The starting design is a helical minibinder of 73 residues, modelled against a cupin from Aquificota. Every structure and outcome here is a computer prediction of how the two proteins meet, and none is a measurement.

Target sequence: MAQVVSTQEREFSPLSPTKKVLLNQEGLRSILFCLKEGQRIPLHTSPYRVITLVLSGRGMFFLGSEENSVELKEGDYVFYERQEPHGFYALEDMVVLAFVF

Starting binder: EKDELLAKLSPKARGYQMAYFVASLDFDDPEAEEELWSILRTSKTDEEIKAKIQALIDRVKKEQAADAARVNS

In silico complex, binder last:
């Protein structure tokens, strides 16, 4: 059955990135991250495939290592394969929607 | 309330909390999340926080591995 999900309830913390699970179904999650300028999701791996989409702001996204990064801005997304190291940090206040499948 | 609690943590405890945050990024376990905040609110020492959070991380990683194996098979 279809589920309507909004990304408009965006909560930032001055002390930490925030995480909000918006959708959780078998084989698919969507997660909203809000980062104040300078906050970071450190390099890590996942057993799932991941798409990260910038909904607002801009940041640097790690592509396999911290030495290989690109700037993404509103409307840009990146796909990560299973076990591919990834992470990101905010160059300004940033909202990221992740799909985990 | 969560920000207030985070502000009171020692640097070591904050590091343990961040380790949990990273471990749980791709997985939703609301009971583990509630237990995280209870640990941070009620524990008396950094050593207690470390031990309890590590146990919670181990639990979440085990659940994630089982879920990923099923989804990926």
């Amino acid at each position: 059955m279809a589920q309507v999900v909004s990304t408009q309830e965006r909560e930032f913390s001055p002390l930490s990135p925030t995480k909000k699970v918006l959708l959780n179904q078998e084989g698919l999650r969507s997660i909203l991250f809000c980062l104040k300028e300078g906050q970071r999701i450190p390099l890590h791996t996942s057993p799932y495939r991941v798409i990260t989409l910038v909904l607002s702001g801009r940041g640097m996204f790690f592509l396999g290592s911290e030495e290989n990064s690109v700037e993404l801005k509103e409307g840009d997304y990146v796909f990560y394969e299973r076990q591919e190291p990834h992470g990101f940090y905010a160059l300004e206040d940033m909202v990221v929607l992740a799909f985990v499948f | 309330e969560k920000d207030e609690l985070l502000a009171k943590l020692s640097p070591k405890a904050r590091g343990y909390q961040m380790a949990y945050f990273v471990a749980s990024l791709d997985f939703d376990d609301p009971e583990a999340e509630e237990e995280l905040w209870s640990i941070l609110r009620t524990s008396k020492t950094d050593e207690e926080i470390k031990a309890k959070i590590q146990a919670l991380i181990d639990r979440v990683k085990k659940e994630q591995a089982a879920d990923a194996a099923r989804v990926n098979s």

The binder's helix 2 lies against target Pro17, Lys19, Phe33 and His44, and the loop after it reaches target Arg29 and Tyr48. Helix 4 covers target Pro47 and Tyr48, while helix 1 meets target Ser13 and Leu15. Each mutant is made from, and compared with, the best design so far, called the reference. All swaps are in the binder.

## Asp67Tyr

Q: Asp67, in helix 4, forms a salt bridge with target Arg29 and a hydrogen bond with target Tyr48. True or false: Asp67Tyr costs some predicted binding.

A: True, predicted binding is lost. The tyrosine rests on target Tyr48 and hydrogen bonds to the target backbone at Gln25 and Gly27, which probably fails to replace the charge pair.

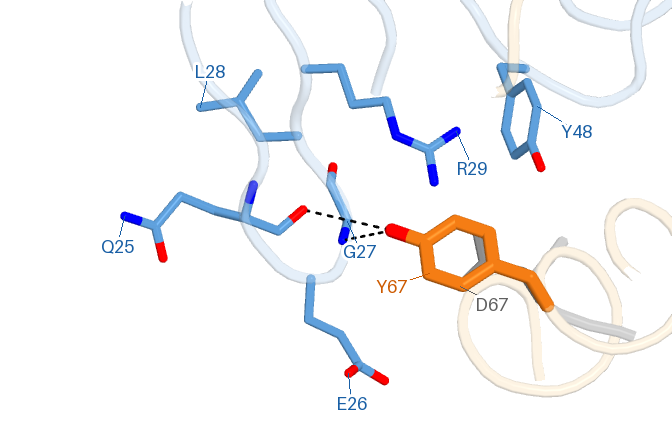
Asp67Tyr, old side chain in gray and new in orange, with target Gln25, Gly27, Arg29 and Tyr48 in blue. Each close-up shows one of several predicted models, with close polar atoms joined by dashes; the description keeps to bonds found in a majority of the models.

## Leu25Tyr

Q: Leu25, in helix 2, sits against target Phe33 and His44. Is Leu25Tyr predicted to improve on the reference?

A: Yes, it is a predicted improvement and becomes the reference. Tyrosine keeps both contacts, reaches target His86 and hydrogen bonds to both histidines. A ring with a polar tip plausibly suits this partly aromatic, partly polar site.

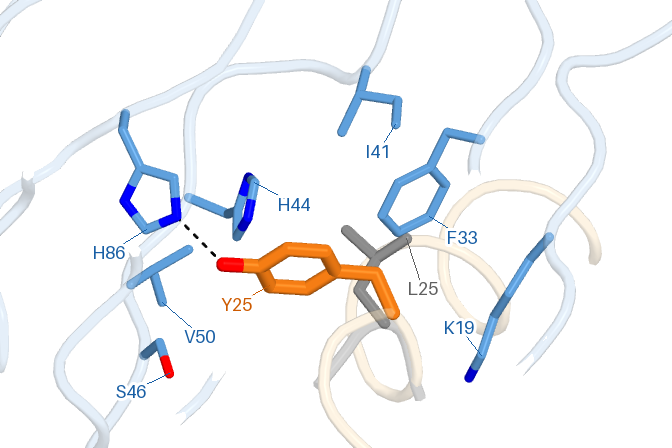
Leu25Tyr with target Phe33, His44 and His86.

## Gln64Ile

Q: Gln64, in helix 4, leans on target Pro47 and Tyr48. Does Gln64Ile damage the modelled interface?

A: No, binding is expected to hold, and the reference stays. Isoleucine covers the same two rings, suggesting that glutamine's amide is dispensable.

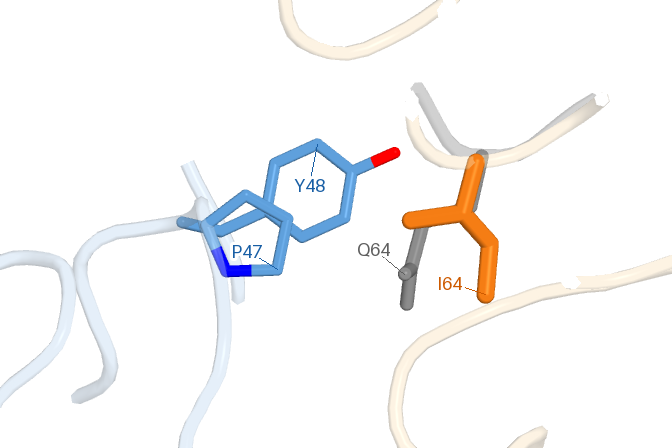
Gln64Ile beside target Pro47 and Tyr48.

## Asp3Gly and Asp26Asn

Q: Asp3, in helix 1, hydrogen bonds to target Ser13. The loop's Asp26 bonds to target Ser46 and the Arg29 backbone, and touches target Tyr48 and Val100. How does Asp3Gly with Asp26Asn look?

A: Poor; predicted binding deteriorates sharply. Glycine loses the Ser13 bond, and asparagine keeps only target Ser46 and Val100. Lost contacts, lost negative charge or a floppier helix 1 could each contribute.

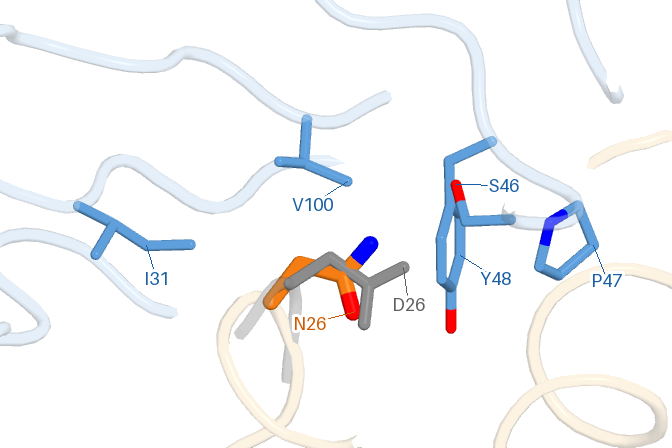
Asp26Asn with target Ser46, Tyr48 and Val100.

## Tyr25Ala and Gln64Val

Q: Tyr25 contacts target Phe33, His44 and His86, and Gln64 contacts target Pro47 and Tyr48. If Tyr25Ala and Gln64Val are the only differences, does predicted binding remain the same?

A: No, it is predicted to increase, and both swaps enter the reference. Alanine touches only target Phe33, while valine keeps glutamine's partners. The contacts do not explain the gain, and neither swap can be credited alone.

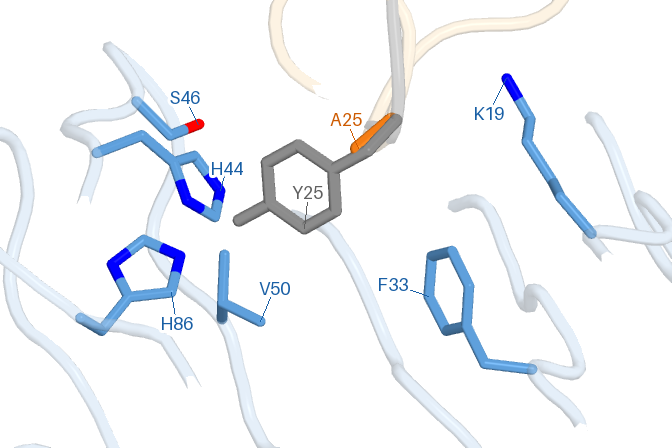
Tyr25Ala with target Phe33, His44 and His86.

## Arg14Ser and Ser24Trp

Q: In helix 2, Arg14 lies on target Leu15 and hydrogen bonds to its backbone, while Ser24 makes a backbone hydrogen bond to target Lys19. True or false: Arg14Ser with Ser24Trp costs predicted binding.

A: True, and the predicted loss is large. The binder cannot be placed reliably, so its new contacts are unknown. Losing arginine's hold or adding tryptophan's bulk might be responsible.

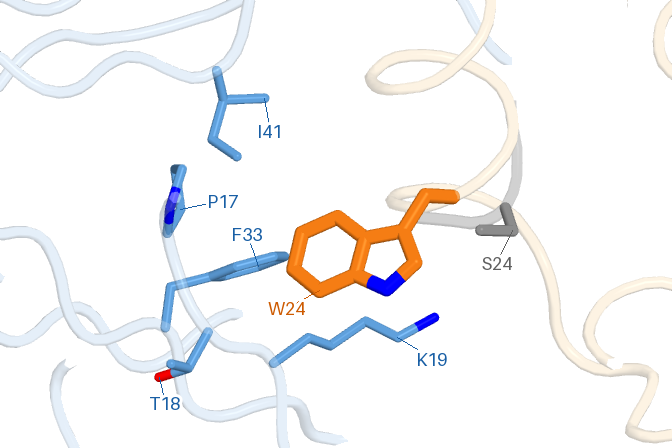
Ser24Trp with target Pro17, Lys19 and Phe33.

## Asp26Trp and Val64Phe

Q: Asp26 meets target Arg29, Ser46, Tyr48 and Val100, and Val64 covers target Pro47 and Tyr48. Is Asp26Trp with Val64Phe predicted to be an improvement?

A: No, it is a large predicted step backward. Tryptophan reaches target Phe33, His44, Val50, His86 and Ala98 but leaves Ser46 and Tyr48. Phe64 loses target Pro47, and binder Phe27 loses target Arg29. The bigger rings may disturb the fit despite the added contacts.

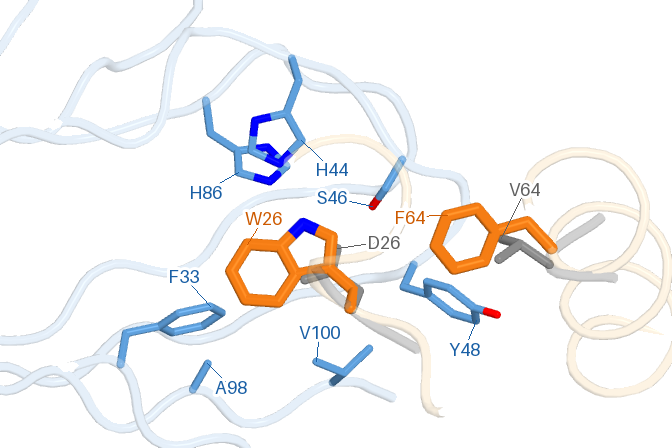
Asp26Trp and Val64Phe with target Phe33, His44, Tyr48 and His86.

## Arg14Val and Phe27Glu

Q: Arg14 holds target Leu15. The loop's Phe27 rests on target Arg29, with a backbone bond to target Lys19. Does Arg14Val with Phe27Glu damage the modelled interface?

A: Yes, binding is expected to suffer badly. Valine makes no lasting contact. Glutamate pairs with target Arg29 and bonds to target Tyr48, but binder Asp67 loses its salt bridge, so the two acids may compete for one arginine.

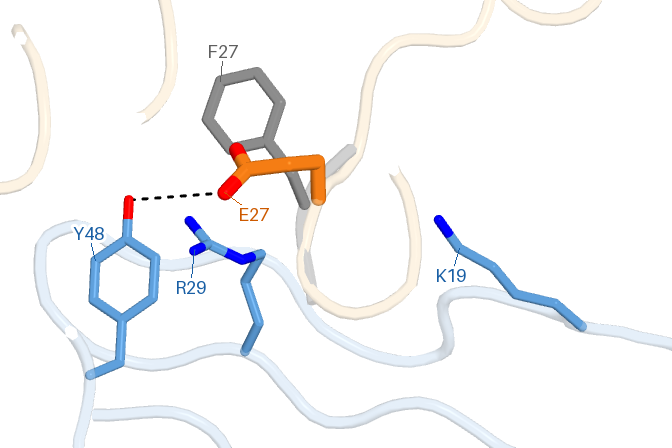
Phe27Glu with target Lys19, Arg29 and Tyr48.

## Ser24Ala and Asp67Pro

Q: Ser24 bonds through its backbone to target Lys19, and Asp67 engages target Arg29 and Tyr48. How does Ser24Ala with Asp67Pro look?

A: Poor; modelled binding falls steeply. Alanine preserves the backbone bond, but proline loses both partners, and binder Ala68 comes off target Pro47. Proline, which tends to disrupt helices, is the likelier cause, though it is not tested alone.

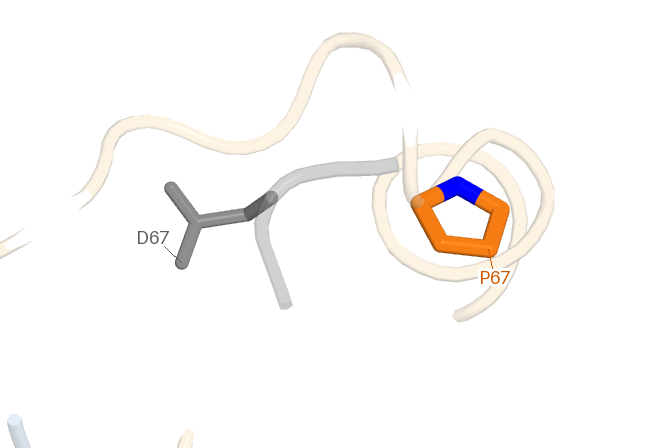
Asp67Pro, with the old binder laid onto the new pose.

## Val22Ile

Q: Val22, in helix 2, touches target Pro42 and His44. With Val22Ile as the only difference, does predicted binding remain the same?

A: Yes, the prediction is about the same, so valine stays. Isoleucine meets the same partners, and its extra carbon apparently adds little.

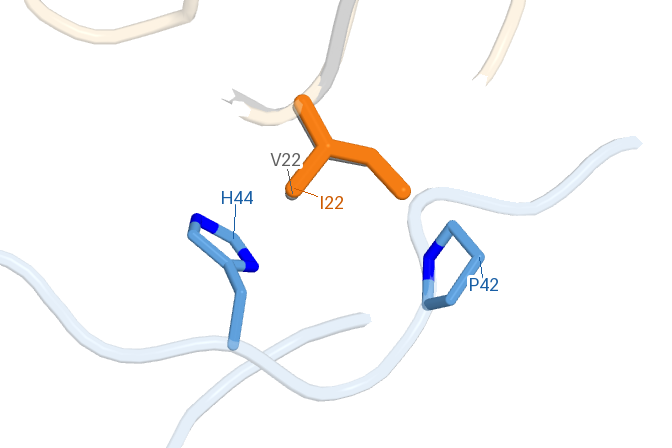
Val22Ile beside target Pro42 and His44.

## Val64Leu and Asp67Met

Q: Val64 covers target Pro47 and Tyr48, and Asp67 bonds to target Arg29 and Tyr48. True or false: Val64Leu with Asp67Met costs predicted binding.

A: True, much of the predicted binding is lost. Leucine keeps valine's contacts, but methionine only grazes target Tyr48, and the binder's loop loses packing against target Arg29 and Tyr48. The missing salt bridge is a likely contributor, as with the earlier replacements of Asp67.

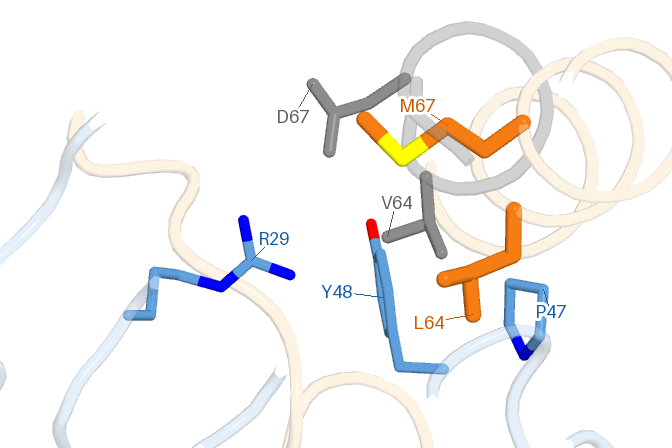
Val64Leu and Asp67Met with target Arg29, Pro47 and Tyr48.

## Asp28Glu

Q: The loop's Asp28 touches target Val21 and hydrogen bonds to target Asn24. Is Asp28Glu predicted to beat the reference?

A: No, the predictions are roughly equal, and aspartate stays. Glutamate keeps both interactions, so there seems to be room for a longer acid.

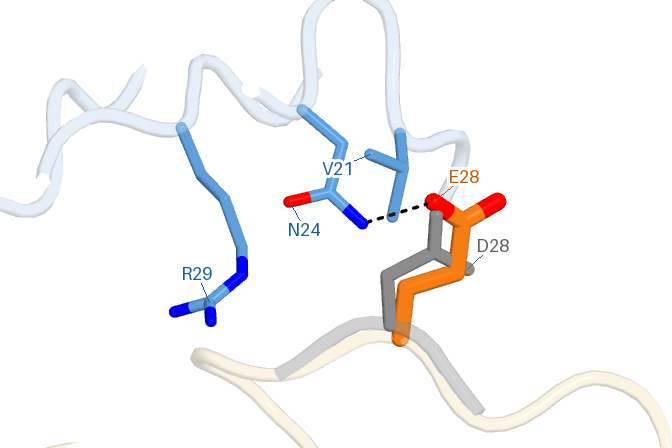
Asp28Glu with target Val21, Asn24 and Arg29.

## Ala7Met

Q: Ala7, in helix 1, just brushes target Leu15. Does Ala7Met harm the modelled interface?

A: No, binding is expected to hold, though the swap is not kept. Methionine settles against target Leu15, perhaps adding little because binder Leu6 and Arg14 already cover it.

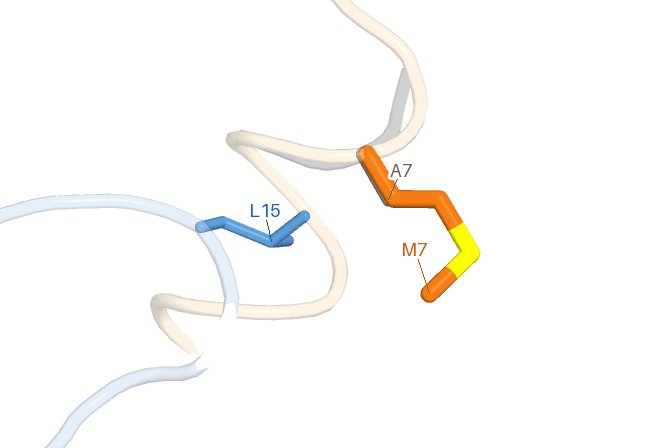
Ala7Met beside target Leu15.

## Phe21Tyr

Q: Phe21, in helix 2, nestles among target Pro17, Thr18, Lys19, Phe33 and Ile41. How does Phe21Tyr look?

A: Poor; predicted binding deteriorates greatly. Tyrosine only skims target Ser16 and Pro17. This largely nonpolar pocket probably lacks the room or a bonding partner for the added hydroxyl.

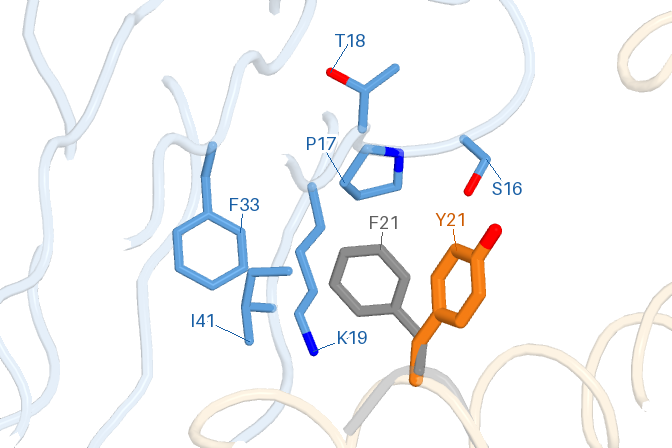
Phe21Tyr with target Ser16, Pro17, Phe33 and Ile41.

## Phe27Val and Ala68Leu

Q: Phe27 lies on target Arg29, and Ala68, in helix 4, on target Pro47 and Tyr48. If only Phe27Val and Ala68Leu differ, does predicted binding remain the same?

A: No, it is predicted to decrease. Valine keeps the backbone bond to target Lys19 but loses target Arg29. Leucine keeps alanine's partners, yet binder Val71 and Asn72 leave target Gly27 and Arg82. The missing ring or a nudged helix end could be responsible.

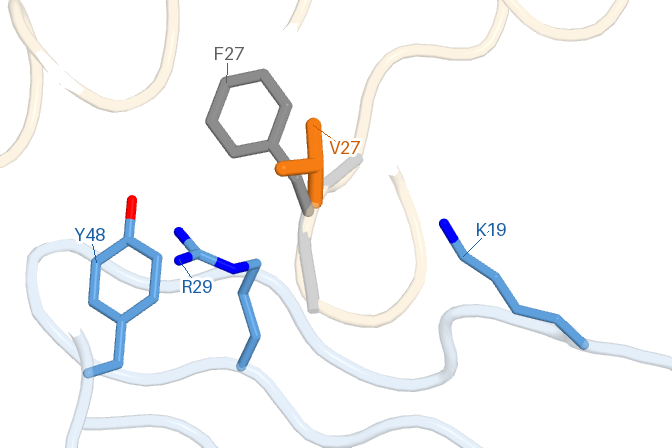
Phe27Val with target Lys19, Arg29 and Tyr48.

## Arg14Val and Ala25Glu

Q: Arg14 holds target Leu15, and Ala25 touches target Phe33. True or false: Arg14Val with Ala25Glu costs predicted binding.

A: True, predicted binding drops. Glutamate adds a hydrogen bond to target His44 and a backbone bond to target Lys19, while valine again finds no stable partner. Every mutant lacking Arg14 fares worse, which implicates its loss without isolating it.

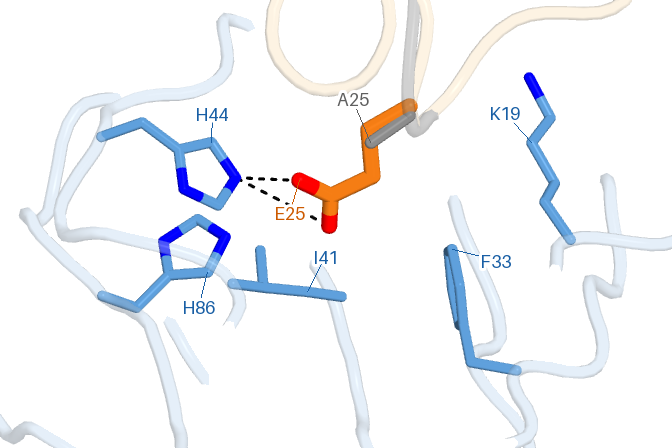
Ala25Glu with target Lys19, Phe33 and His44.

## Asn72Ala

Q: Asn72, at the end of helix 4, touches and hydrogen bonds to target Arg82. Is Asn72Ala predicted to be an improvement?

A: No, it is predicted to be roughly equal, and asparagine stays. Alanine has no lasting contact, suggesting that this outlying bond contributes little.

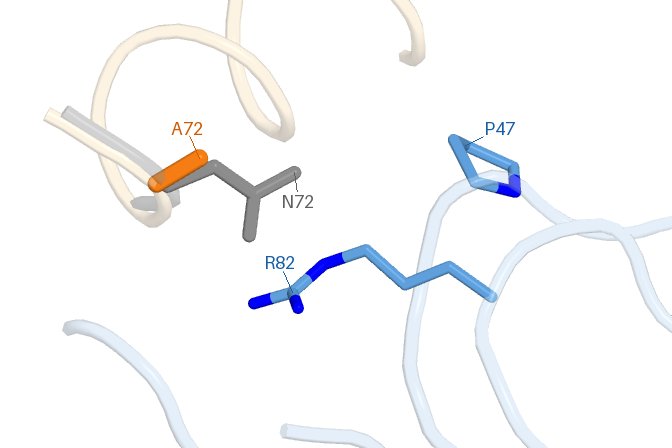
Asn72Ala with target Pro47 and Arg82.

## Ala19Gly and Glu34Arg

Q: Neither Ala19 in helix 2 nor Glu34 in helix 3 consistently touches the target. Does Ala19Gly with Glu34Arg damage the modelled interface?

A: No, binding is expected to hold, and the reference is unchanged. The new residues also stay off the target, which probably explains the tolerance.

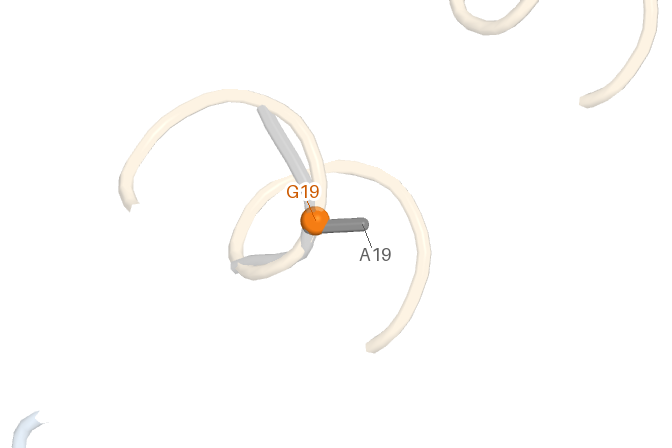
Ala19Gly, with no target residue near enough to draw.

## Phe21Leu and Ala25Leu

Q: Phe21 contacts target Pro17, Thr18, Lys19, Phe33 and Ile41, and Ala25 shares target Phe33. How does Phe21Leu with Ala25Leu look?

A: Unremarkable, with predicted binding about unchanged, so neither swap is kept. Leu21 retains only target Pro17 and Lys19, while Leu25 covers target Phe33, Ile41 and His44, and binder Gln17 gains a bond to target Ser16. The larger side chain at 25 may make up for the smaller one a helical turn away.

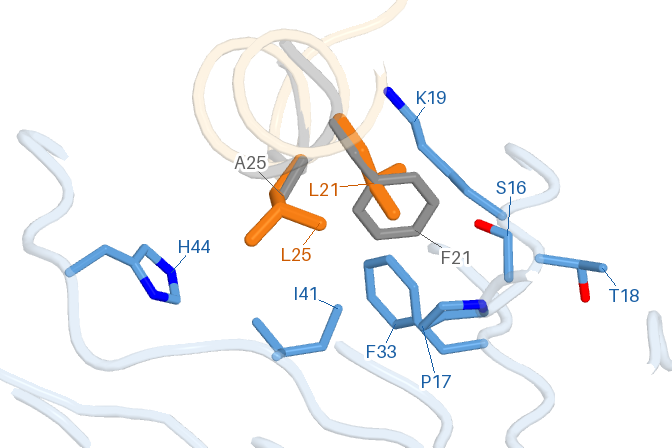
Phe21Leu and Ala25Leu with target Pro17, Lys19, Phe33, Ile41 and His44.

## The final design

The best design in the series carries Leu25Ala and Gln64Val, and its predicted binding is far better than that of the start.

Final binder: EKDELLAKLSPKARGYQMAYFVASADFDDPEAEEELWSILRTSKTDEEIKAKIQALIDRVKKEVAADAARVNS

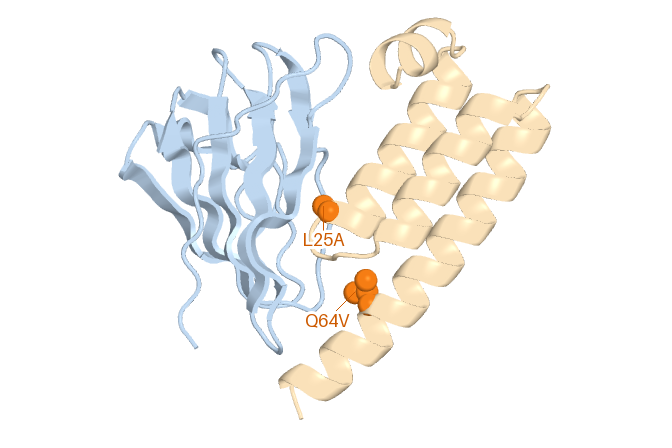
The final complex, with the target in pale blue, the binder in pale orange and the Leu25Ala and Gln64Val side chains as orange spheres.

## What this target wants

The predictions favor a nonpolar side chain at binder position 21, against target Pro17, Phe33 and Ile41, and aspartate at 67, paired with target Arg29. Phenylalanine serves at 21, as does leucine when accompanied by Leu25. On the weaker evidence of paired swaps, they also favor keeping binder Arg14 on target Leu15, Asp26 by target Ser46 and Tyr48, and Phe27 on target Arg29.

The best predicted combination at binder positions 25 and 64 is alanine with valine, although tyrosine beats leucine at 25, so smaller is not always better. Binder positions 7, 19, 22, 28, 34 and 72 tolerate the swaps tried.

The predictions argue against tyrosine at binder position 21, an uncharged residue at 67, and bulky rings at 26 and 64 together. Added contacts often bring no predicted gain here, especially when the existing packing or the salt bridge between binder Asp67 and target Arg29 is lost along the way.